# Designing an antibody Fv against a Patescibacteria polymerase beta domain protein

Target, a polymerase beta domain protein region from the Patescibacteria group: MTKSDSLIKSLVAKITDYKPEKVIVFGSLVKGTWSKDSDIDLAIIKKTNQPFYRRAADVRKMLRSRIPLDVFVFTPKEYEEAKKTNELVAEIDRTGRIVYGSAS

Starting Fv, numbered sequentially along each chain: VH: QVQLQQPGAELVRPGASVKLSCKASGYISLLDSMNWFKQRPDQGLEWIGRIYYFKSRKHYNQKFKDKAILTVDRSSSTAYMQLSSLTSEDSAVYYCTRGGLFSEPPVGLAYWGQGTSVTVSS VL: DVVMTQTPLSLPVSLGDQASISCRSSQTLLNKYGIIYLHWYLQKPGQSPKLLIYKASERASGVPDRFSGSGSGTDFTLKISRVEAEDLGVYFCSQGKTTPITFGGGTKLEIK

Co-folded model of the target and the binder:
Amino acid sequence: MTKSDSLIKSLVAKITDYKPEKVIVFGSLVKGTWSKDSDIDLAIIKKTNQPFYRRAADVRKMLRSRIPLDVFVFTPKEYEEAKKTNELVAEIDRTGRIVYGSAS
Amino acid sequence: QVQLQQPGAELVRPGASVKLSCKASGYISLLDSMNWFKQRPDQGLEWIGRIYYFKSRKHYNQKFKDKAILTVDRSSSTAYMQLSSLTSEDSAVYYCTRGGLFSEPPVGLAYWGQGTSVTVSS
Amino acid sequence: DVVMTQTPLSLPVSLGDQASISCRSSQTLLNKYGIIYLHWYLQKPGQSPKLLIYKASERASGVPDRFSGSGSGTDFTLKISRVEAEDLGVYFCSQGKTTPITFGGGTKLEIK
């Protein structure tokens, strides 16, 4: 088990209390170029009425990671629309690895 | 509501460099991008490039790849464009524009700075 | 690069006239999800461009309903049903589907 795999498992264990629909890891972890100096990049699909700009902070507080996290939290509807109109989200959807929730 | 603040004018000499700023007010997410455009008098707009706050990911118009360098400073919510080896062809108004996932509308460019007029005088 | 061709270059009108501006792209602006990346802007003297229409036909916030846009592939039209003094300026079409982002050459709407 690699160090990055252990980190992902630890983060997933903590994120289940957030009750997301899906968690996607992307960036260097998926490309195999992750190092100890890299951020961990997460896209989280979660049913919520919370405004977008507040969601990532709540996840960071919950996870309390020592490694820097880049976190994006979308509702299911937001994610489906964003992957059609935003090139970064389209790349996340194409290249990201689902680490929690169904692949559907 | 995001507003974009640009200095109004820059007077520079041929061969010099200039660094133009674009300061955003309001919330800026990592998924937001800053686009830069050049407009010479009575001409259309040319896209120079785009930079995302997310890991400073950049896309340049090939025409400008050796002329412009795009950077961002997240702590000050400021985007920068450095123009090098200035000639009279670089005299123009330069606009920054904000794109973003949750800007309204989600496509099209609704948020423009007031523009910086760059004059390269011999 | 996607070439955007606007006609006419100059459109003299009287106030109250209907105005029509054409824009043609060298490639389809419709993506696989059905989103049309054609946008219209108005630039008044001394001002930055202002978004009028996005996705070919959707009015931006605060844009009067006398502005309408149409088209779905490579041929697009902006119509102004009753020109008012505040509508005078230069109109640009733009595509955002493919980098570099490109603009038409502009149409100057001016008093006859």

All structures and binding effects here are model predictions, not experimental findings.

## CDR-L1 and CDR-H3

The first mutant has isoleucine in place of heavy-chain Gly100, which makes no steady contact, and phenylalanine in place of light-chain Tyr37, which hydrogen-bonds to the target's Lys84 backbone. Is predicted binding better, worse or tied?

Better, and this mutant becomes the template, the design carried forward. Ile100 stays off the target and Phe37 only grazes Lys84. The hydrogen bond seems dispensable, though neither mutation can be credited alone.

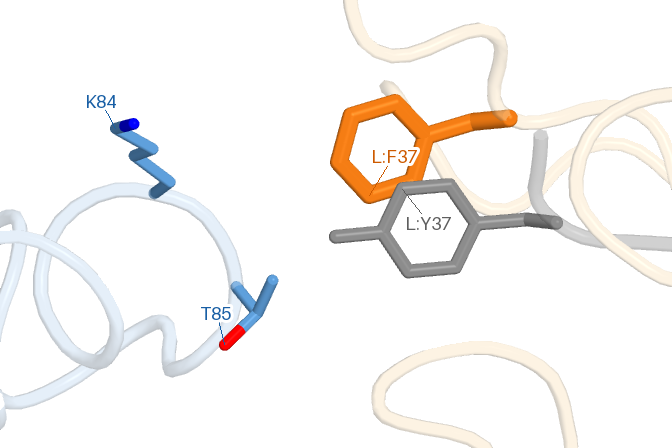
Phenylalanine in place of light-chain Tyr37 near the target's Lys84 and Thr85, with the old side chain gray, the new one orange and target residues blue. Throughout, dashed lines are the polar contacts of just the one model drawn; a bond that most other predictions lack is treated as absent in the text.

Heavy-chain CDR-H3 now takes glutamine in place of Gly99, leucine in place of Ile100, alanine in place of Pro105 and proline in place of Ala110. None of the old residues steadily touches the target. Does the modelled grip strengthen or weaken?

It strengthens, and all four mutations enter the template. The new residues make no steady contact either. Shifting glycine and proline content may favor a useful loop shape.

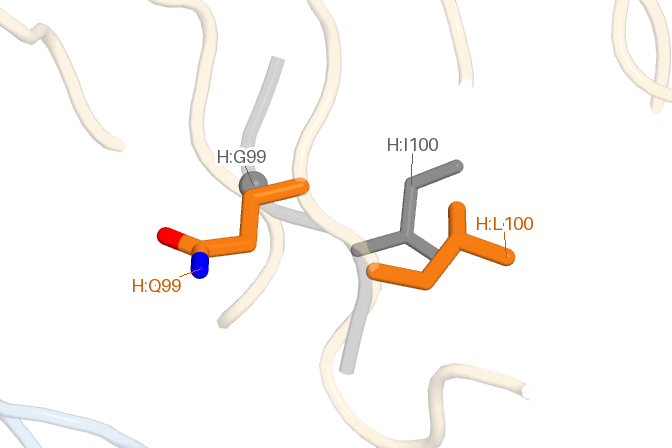
Glutamine in place of heavy-chain Gly99 and leucine in place of Ile100, with no target residue close enough to draw.

## CDR-H2 and its partners in CDR-H3

Heavy-chain Tyr52 hydrogen-bonds to the target's Glu87 and rests on Leu88, while heavy-chain Val107 meets the target's Thr85. What is expected of leucine in place of Tyr52 with serine in place of Val107?

Probably diminished binding, so the template stays. Leu52 still reaches Leu88 but cannot hydrogen-bond, and Ser107 lets go of Thr85. Either loss could outweigh a new bond from light-chain Asn31 to the target's Lys84 backbone.

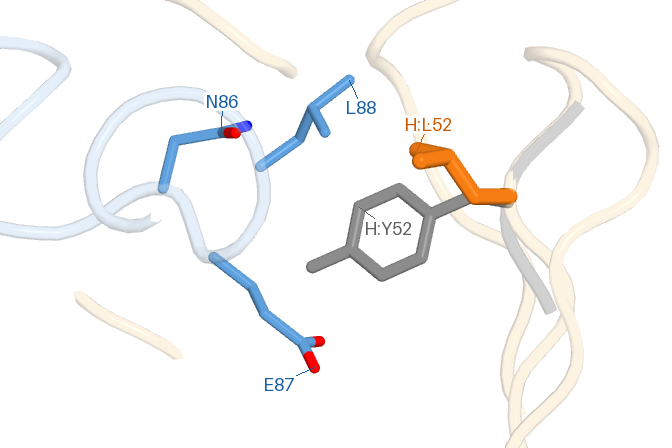
Leucine in place of heavy-chain Tyr52, beside the target's Asn86, Glu87 and Leu88.

Heavy-chain Tyr53 has no steady target contact. How would you summarise the effect of proline in place of Tyr53?

Enhanced predicted binding, and Pro53 joins the template. It makes no steady contact either, but its constrained backbone may hold the neighboring CDR-H2 side chains in position.

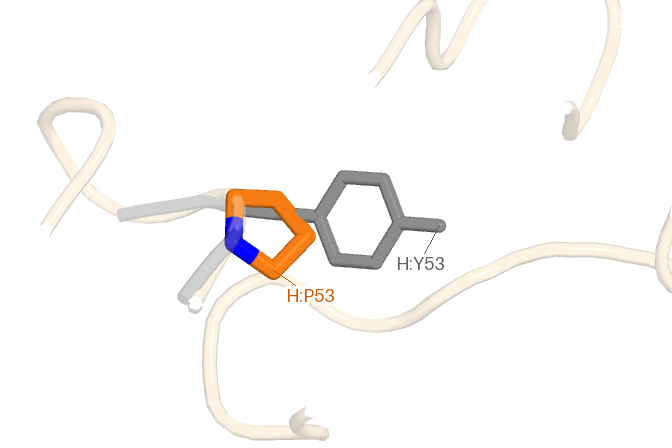
Proline in place of heavy-chain Tyr53, with no target residue within drawing range.

Heavy-chain Phe54 lies against the target's Phe26, Asp70, Phe72 and Leu88, and heavy-chain Phe102 against its Phe52, Phe74 and Glu78. With methionine in place of Phe54 and valine in place of Phe102, is the prediction better, worse or level?

Far worse. Met54 loses Asp70 and Leu88, and Val102 loses Phe74, which heavy-chain Leu101 picks up. Broad, flat rings probably cover these aromatic patches better than a flexible or short side chain.

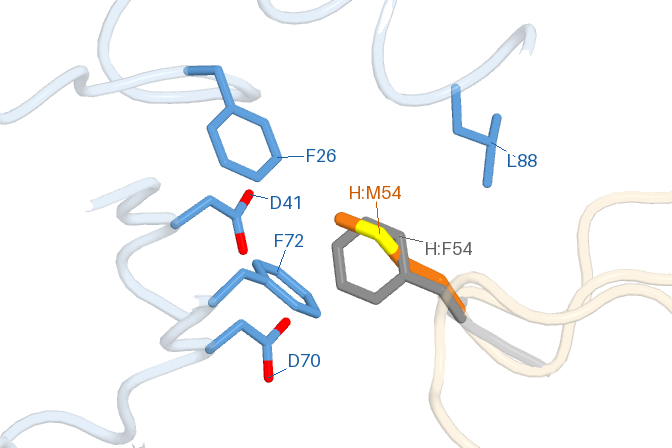
Methionine in place of heavy-chain Phe54, among the target's Phe26, Asp41, Asp70, Phe72 and Leu88.

## The rim of the interface

Neither heavy-chain Ile28 nor Ala105 steadily touches the target. Would threonine in place of Ile28, with proline in place of Ala105, tighten or loosen the modelled grip?

Neither: it is essentially unchanged, and the template stays. Both new residues remain off the target. Restoring Pro105 at no evident cost suggests that alanine there was not central to the earlier gain.

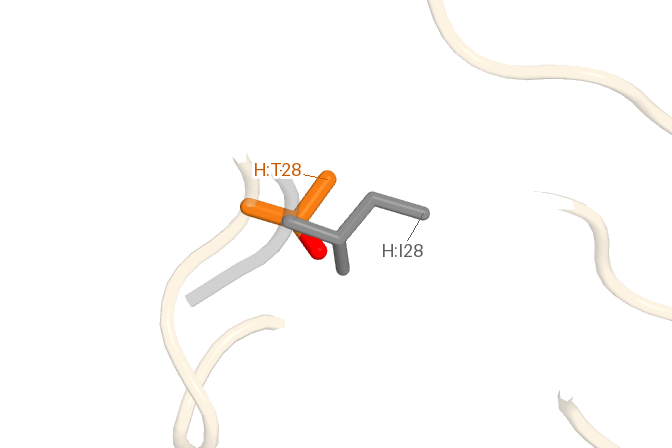
Threonine in place of heavy-chain Ile28, with no target residue near enough to show.

Light-chain Phe37 only brushes the target's Lys84. What outcome do you expect from valine in place of Phe37?

Probably unchanged binding, so Phe37 is kept. Val37 has no steady contact, implying that the ring contributes little directly.

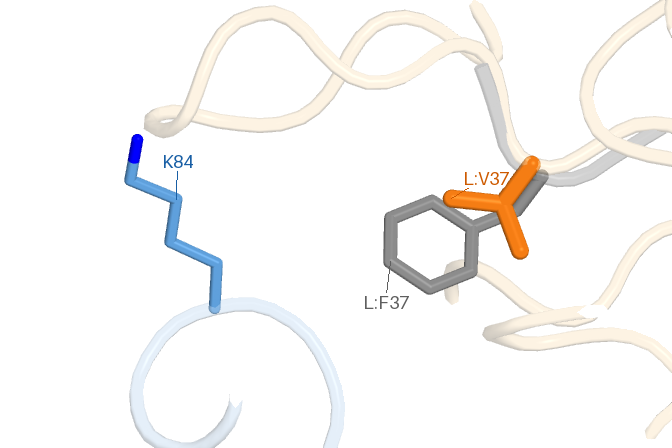
Valine in place of light-chain Phe37, near the target's Lys84.

## Around the target's Asn86, Glu87 and Leu88

Heavy-chain Leu31 nestles against the target's Phe72 and Leu88 and makes a backbone hydrogen bond to Asn86. Heavy-chain Tyr52 holds the target's Glu87 and Leu88, heavy-chain Lys55 forms salt bridges with its Asp41 and Asp70, and light-chain Tyr33 leans on its Lys84. What follows from isoleucine in place of Leu31, lysine in place of Tyr52, tyrosine in place of Lys55 and leucine in place of Tyr33?

Greatly reduced predicted binding. The complex cannot be modelled reliably, so no new contacts can be read and no single mutation blamed.

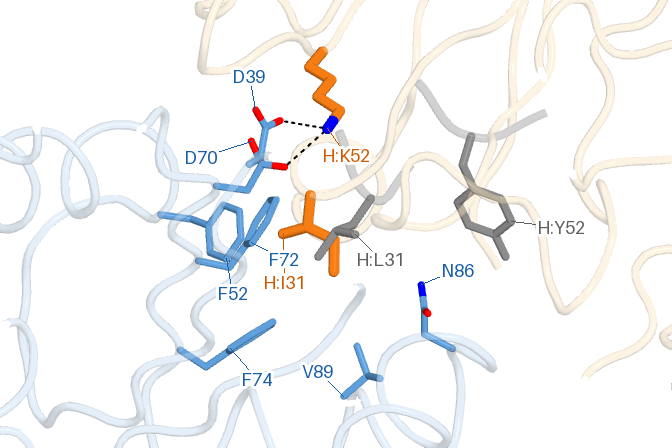
Isoleucine in place of heavy-chain Leu31 and lysine in place of Tyr52, with target residues including Phe72, Phe74 and Asn86.

Another mutant has glutamate in place of heavy-chain Leu31, phenylalanine in place of Tyr52 and leucine in place of Phe54, all of which touch the target's Leu88. It also has arginine in place of light-chain Tyr33, beside the target's Lys84. Better, worse or a tie?

Far worse in the prediction, again with no trustworthy placement. A carboxylate on a hydrophobic patch and a positive charge beside lysine are plausible liabilities, but neither is tested alone.

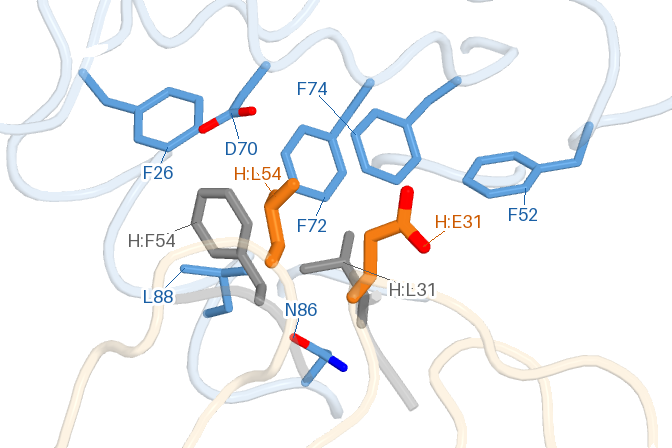
Leucine in place of heavy-chain Phe54 and glutamate in place of Leu31, with target residues including Phe26, Phe72 and Leu88.

Heavy-chain Leu101 touches the target's Phe52 and Asn86, and heavy-chain Phe102 its Phe52, Phe74 and Glu78. Light-chain Tyr33 and Ile35 flank the target's Lys84. Do proline in place of Leu101, tryptophan in place of both Phe102 and Tyr33, and valine in place of Ile35 strengthen or weaken the computed grip?

They weaken it greatly. Both tryptophans keep the old partners, but Pro101 leaves Phe52 and scarcely meets Asn86, while Val35 moves to the target's Thr85. Despite gains elsewhere, heavy-chain Leu31 loses its bond to Asn86. Proline may fill this spot poorly or distort the loop.

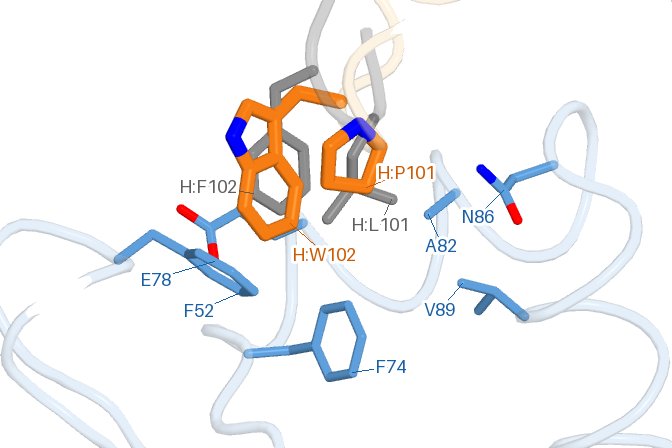
Tryptophan in place of heavy-chain Phe102 and proline in place of Leu101, with target residues including Phe52, Phe74, Glu78 and Asn86.

Heavy-chain Arg50 forms a salt bridge with the target's Glu87, Tyr52's hydrogen-bond partner. What is expected of phenylalanine in place of both, plus proline in place of heavy-chain Leu31 (on the target's Phe72 and Leu88) and lysine in place of light-chain Ile35 (on its Lys84)?

Probably much diminished binding. Both rings press on Glu87 without satisfying its charge, a likely penalty. Pro31 keeps the Asn86 bond but trades Phe72 and Leu88 for the target's Phe52. A new salt bridge from Lys35 to the target's Glu81 does not compensate.

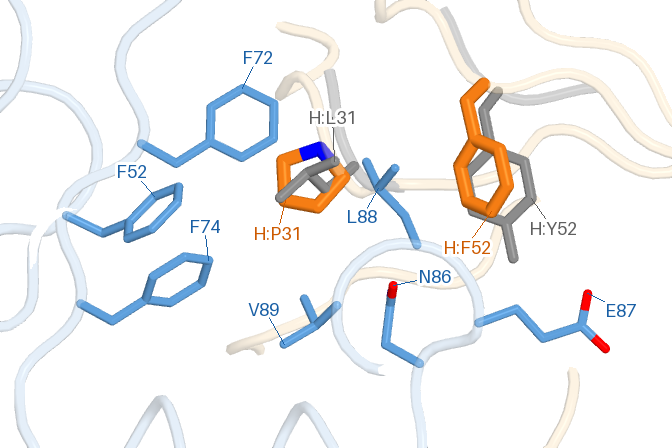
Proline in place of heavy-chain Leu31 and phenylalanine in place of Tyr52, with target residues including Phe52, Phe72, Glu87 and Leu88.

The heavy-chain pair holding the target's Glu87 can also be swapped: tyrosine in place of Arg50, arginine in place of Tyr52. What is the consequence?

Sharply reduced predicted binding. Tyr50 hydrogen-bonds to Glu87, but Arg52 meets only Leu88, so the salt bridge disappears. Heavy-chain Leu31 also slips from Asn86 and Leu88 toward the target's Phe52. Where each group sits appears to matter as much as its chemistry.

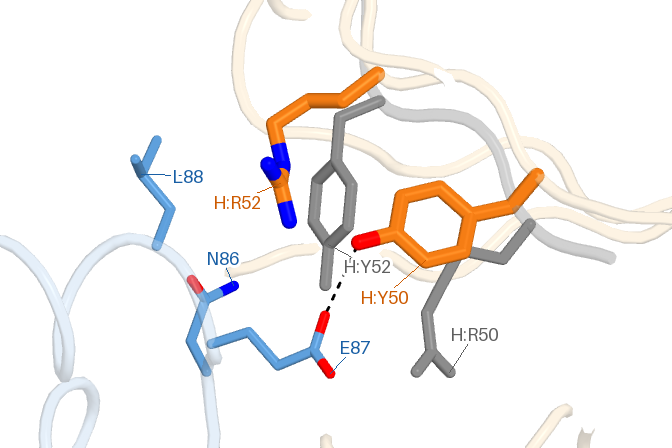
Arginine in place of heavy-chain Tyr52 and tyrosine in place of Arg50, by the target's Asn86, Glu87 and Leu88.

Consider heavy-chain histidine in place of Tyr52, glutamine in place of Leu101, glutamate in place of Pro106 and aspartate in place of Val107. Tyr52 holds the target's Glu87 and Leu88, Leu101 its Phe52 and Asn86, and Val107 its Thr85, while Pro106 skims Glu81 and Thr85. Is predicted binding better, worse or tied?

Far worse, and the model settles on no dependable binding mode. New acids near the target's Glu81 could be repelled, but the cause is unresolved.

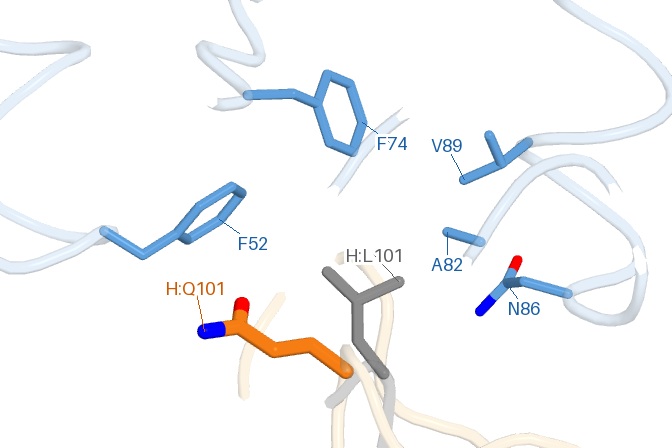
Glutamine in place of heavy-chain Leu101, with target residues including Phe52, Phe74 and Asn86.

Heavy-chain Arg57 touches the target's Leu88 and pairs with Glu91, and heavy-chain Lys55 pairs with its Asp41 and Asp70. How does the modelled grip respond to lysine in place of Arg57 and tyrosine in place of Lys55, with threonine in place of heavy-chain Leu31 and valine in place of Leu101, both contacts of the target's Asn86?

It weakens greatly. Tyr55 packs widely but forms no salt bridge, and Lys57 lands near the target's like-charged Lys31. Thr31 loses Asn86 and Leu88, Val101 loses the target's Phe52, and heavy-chain Tyr52 releases Glu87. Extra packing seems a poor substitute for matched polar contacts.

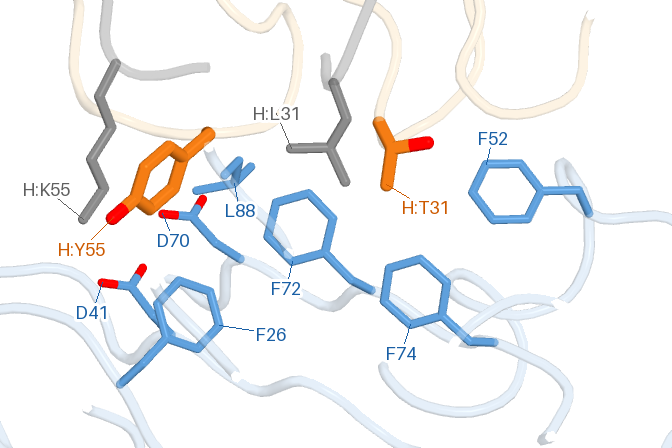
Threonine in place of heavy-chain Leu31 and tyrosine in place of Lys55, with target residues including Asp41, Asp70, Phe72 and Leu88.

What is expected of lysine in place of heavy-chain Tyr52 alone, where the tyrosine grips the target's Glu87 and Leu88?

Probably much diminished binding. Lys52 touches Leu88 but, despite its charge, does not pair with Glu87. This isolates the position: tyrosine's rigid ring likely supplies packing while aiming its hydroxyl at the carboxylate.

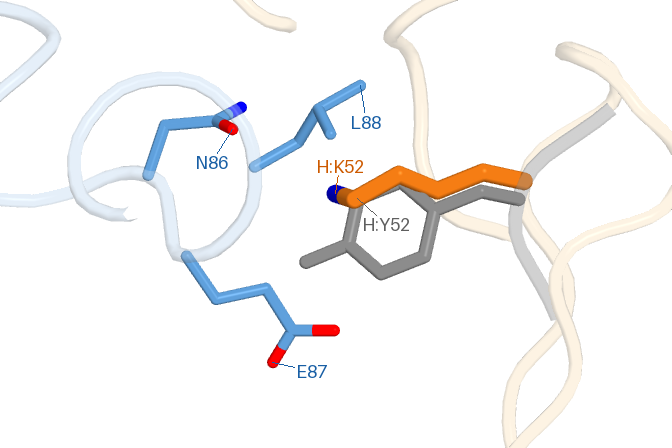
Lysine in place of heavy-chain Tyr52, next to the target's Asn86, Glu87 and Leu88.

Heavy-chain Ser29 lightly contacts the target's Phe52. How would you summarise tyrosine in place of Ser29, combined with arginine in place of heavy-chain Tyr52, the partner of the target's Glu87 and Leu88?

Greatly reduced predicted binding. Tyr29 finds the target's Tyr53, but Arg52 again reaches only Leu88. Heavy-chain His59 loses its hydrogen bond to Glu87, and Leu31 its bond to Asn86, suggesting a wider disturbance.

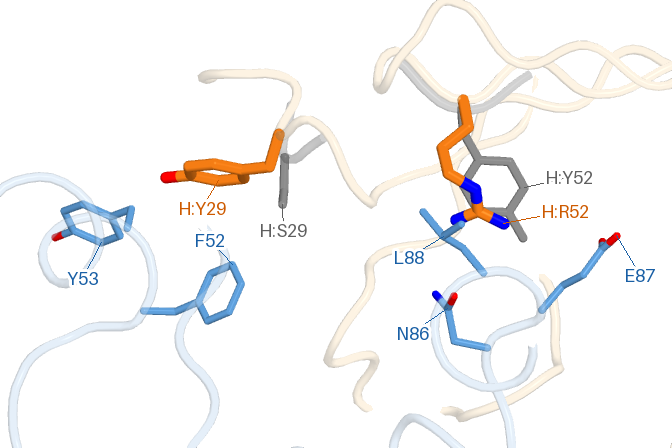
Arginine in place of heavy-chain Tyr52 and tyrosine in place of Ser29, with the target's Phe52, Tyr53, Asn86, Glu87 and Leu88.

## Facing the target's Asp41 and Asp70

Heavy-chain Lys55 bridges these aspartates, and heavy-chain Arg57 meets the target's Leu88 and Glu91. Is asparagine in place of Lys55, with lysine in place of Arg57, predicted to be better, worse or equal?

Far worse. Asn55 abandons the aspartates and only grazes Leu88. Lys57 pairs with Glu87 and Glu91, and heavy-chain Arg74 with Asp70, but heavy-chain Leu101 leaves the target's Phe52. The replacement salt bridges apparently cannot stand in for the original arrangement.

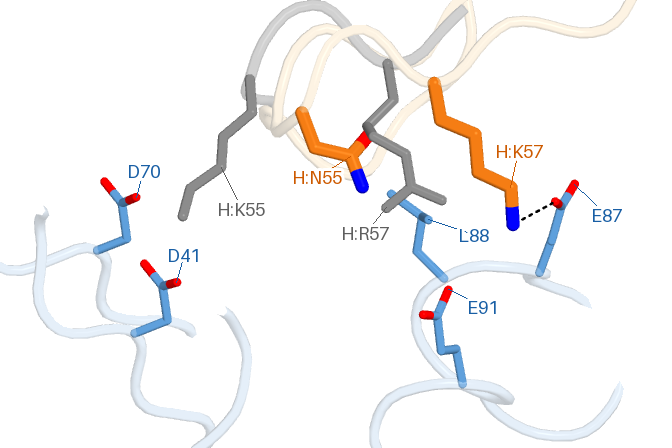
Lysine in place of heavy-chain Arg57 and asparagine in place of Lys55, with the target's Asp41, Asp70, Glu87, Leu88 and Glu91.

Heavy-chain Phe54 spans the target's Phe26, Asp70, Phe72 and Leu88. Does alanine in place of Phe54 firm up or loosen the computed grip?

It loosens it greatly. Ala54 retains only Phe72, and although other contacts shift, a methyl group probably leaves this hydrophobic patch underfilled.

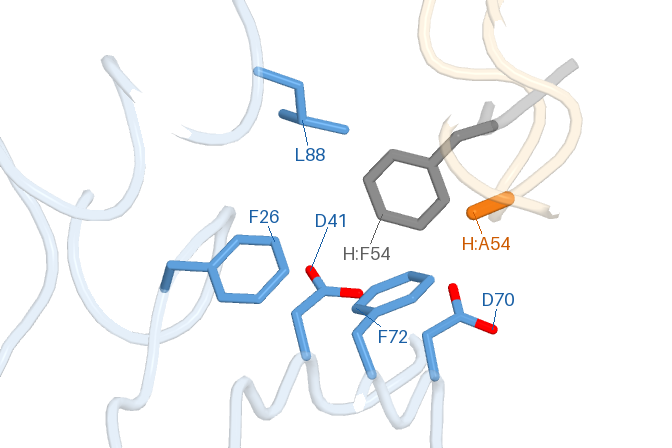
Alanine in place of heavy-chain Phe54, among the target's Phe26, Asp41, Asp70, Phe72 and Leu88.

## What this target wants

The best design is the template completed by Pro53: VH: QVQLQQPGAELVRPGASVKLSCKASGYISLLDSMNWFKQRPDQGLEWIGRIYPFKSRKHYNQKFKDKAILTVDRSSSTAYMQLSSLTSEDSAVYYCTRQLLFSEAPVGLPYWGQGTSVTVSS VL: DVVMTQTPLSLPVSLGDQASISCRSSQTLLNKYGIIFLHWYLQKPGQSPKLLIYKASERASGVPDRFSGSGSGTDFTLKISRVEAEDLGVYFCSQGKTTPITFGGGTKLEIK

It carries heavy-chain Pro53, Gln99, Leu100, Ala105 and Pro110 and light-chain Phe37. Its predicted binding is far better than the start's, with a confidently modelled interface.

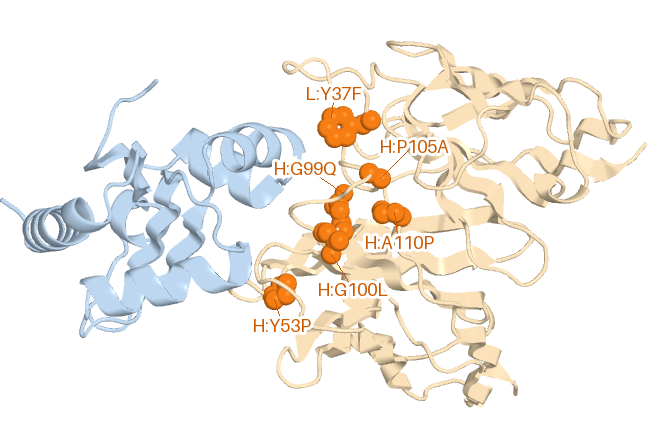
The final complex, with the target pale blue, the binder pale orange and side chains that differ from the start as orange spheres.

The predictions favor heavy-chain Tyr52 for the target's Glu87 and Leu88, and heavy-chain Phe54 for the patch around its Phe26 and Phe72. Each is supported by a single mutation.

Combined mutants suggest keeping hydrophobic heavy-chain Leu31, Leu101 and Phe102 against the target's Phe52, Phe72, Phe74 and Leu88. They also favor positive heavy-chain Arg50, Lys55 and Arg57, facing the target's Glu87, its Asp41 and Asp70, and its Glu91, respectively. Light-chain Tyr33 and Ile35 cover the target's Lys84, and heavy-chain Val107 its Thr85.

The predicted gains come from loop positions with little direct contact, perhaps through loop shape. The predictions argue against shrinking the central aromatics, removing paired charges, or assuming that any nearby positive side chain will find Glu87.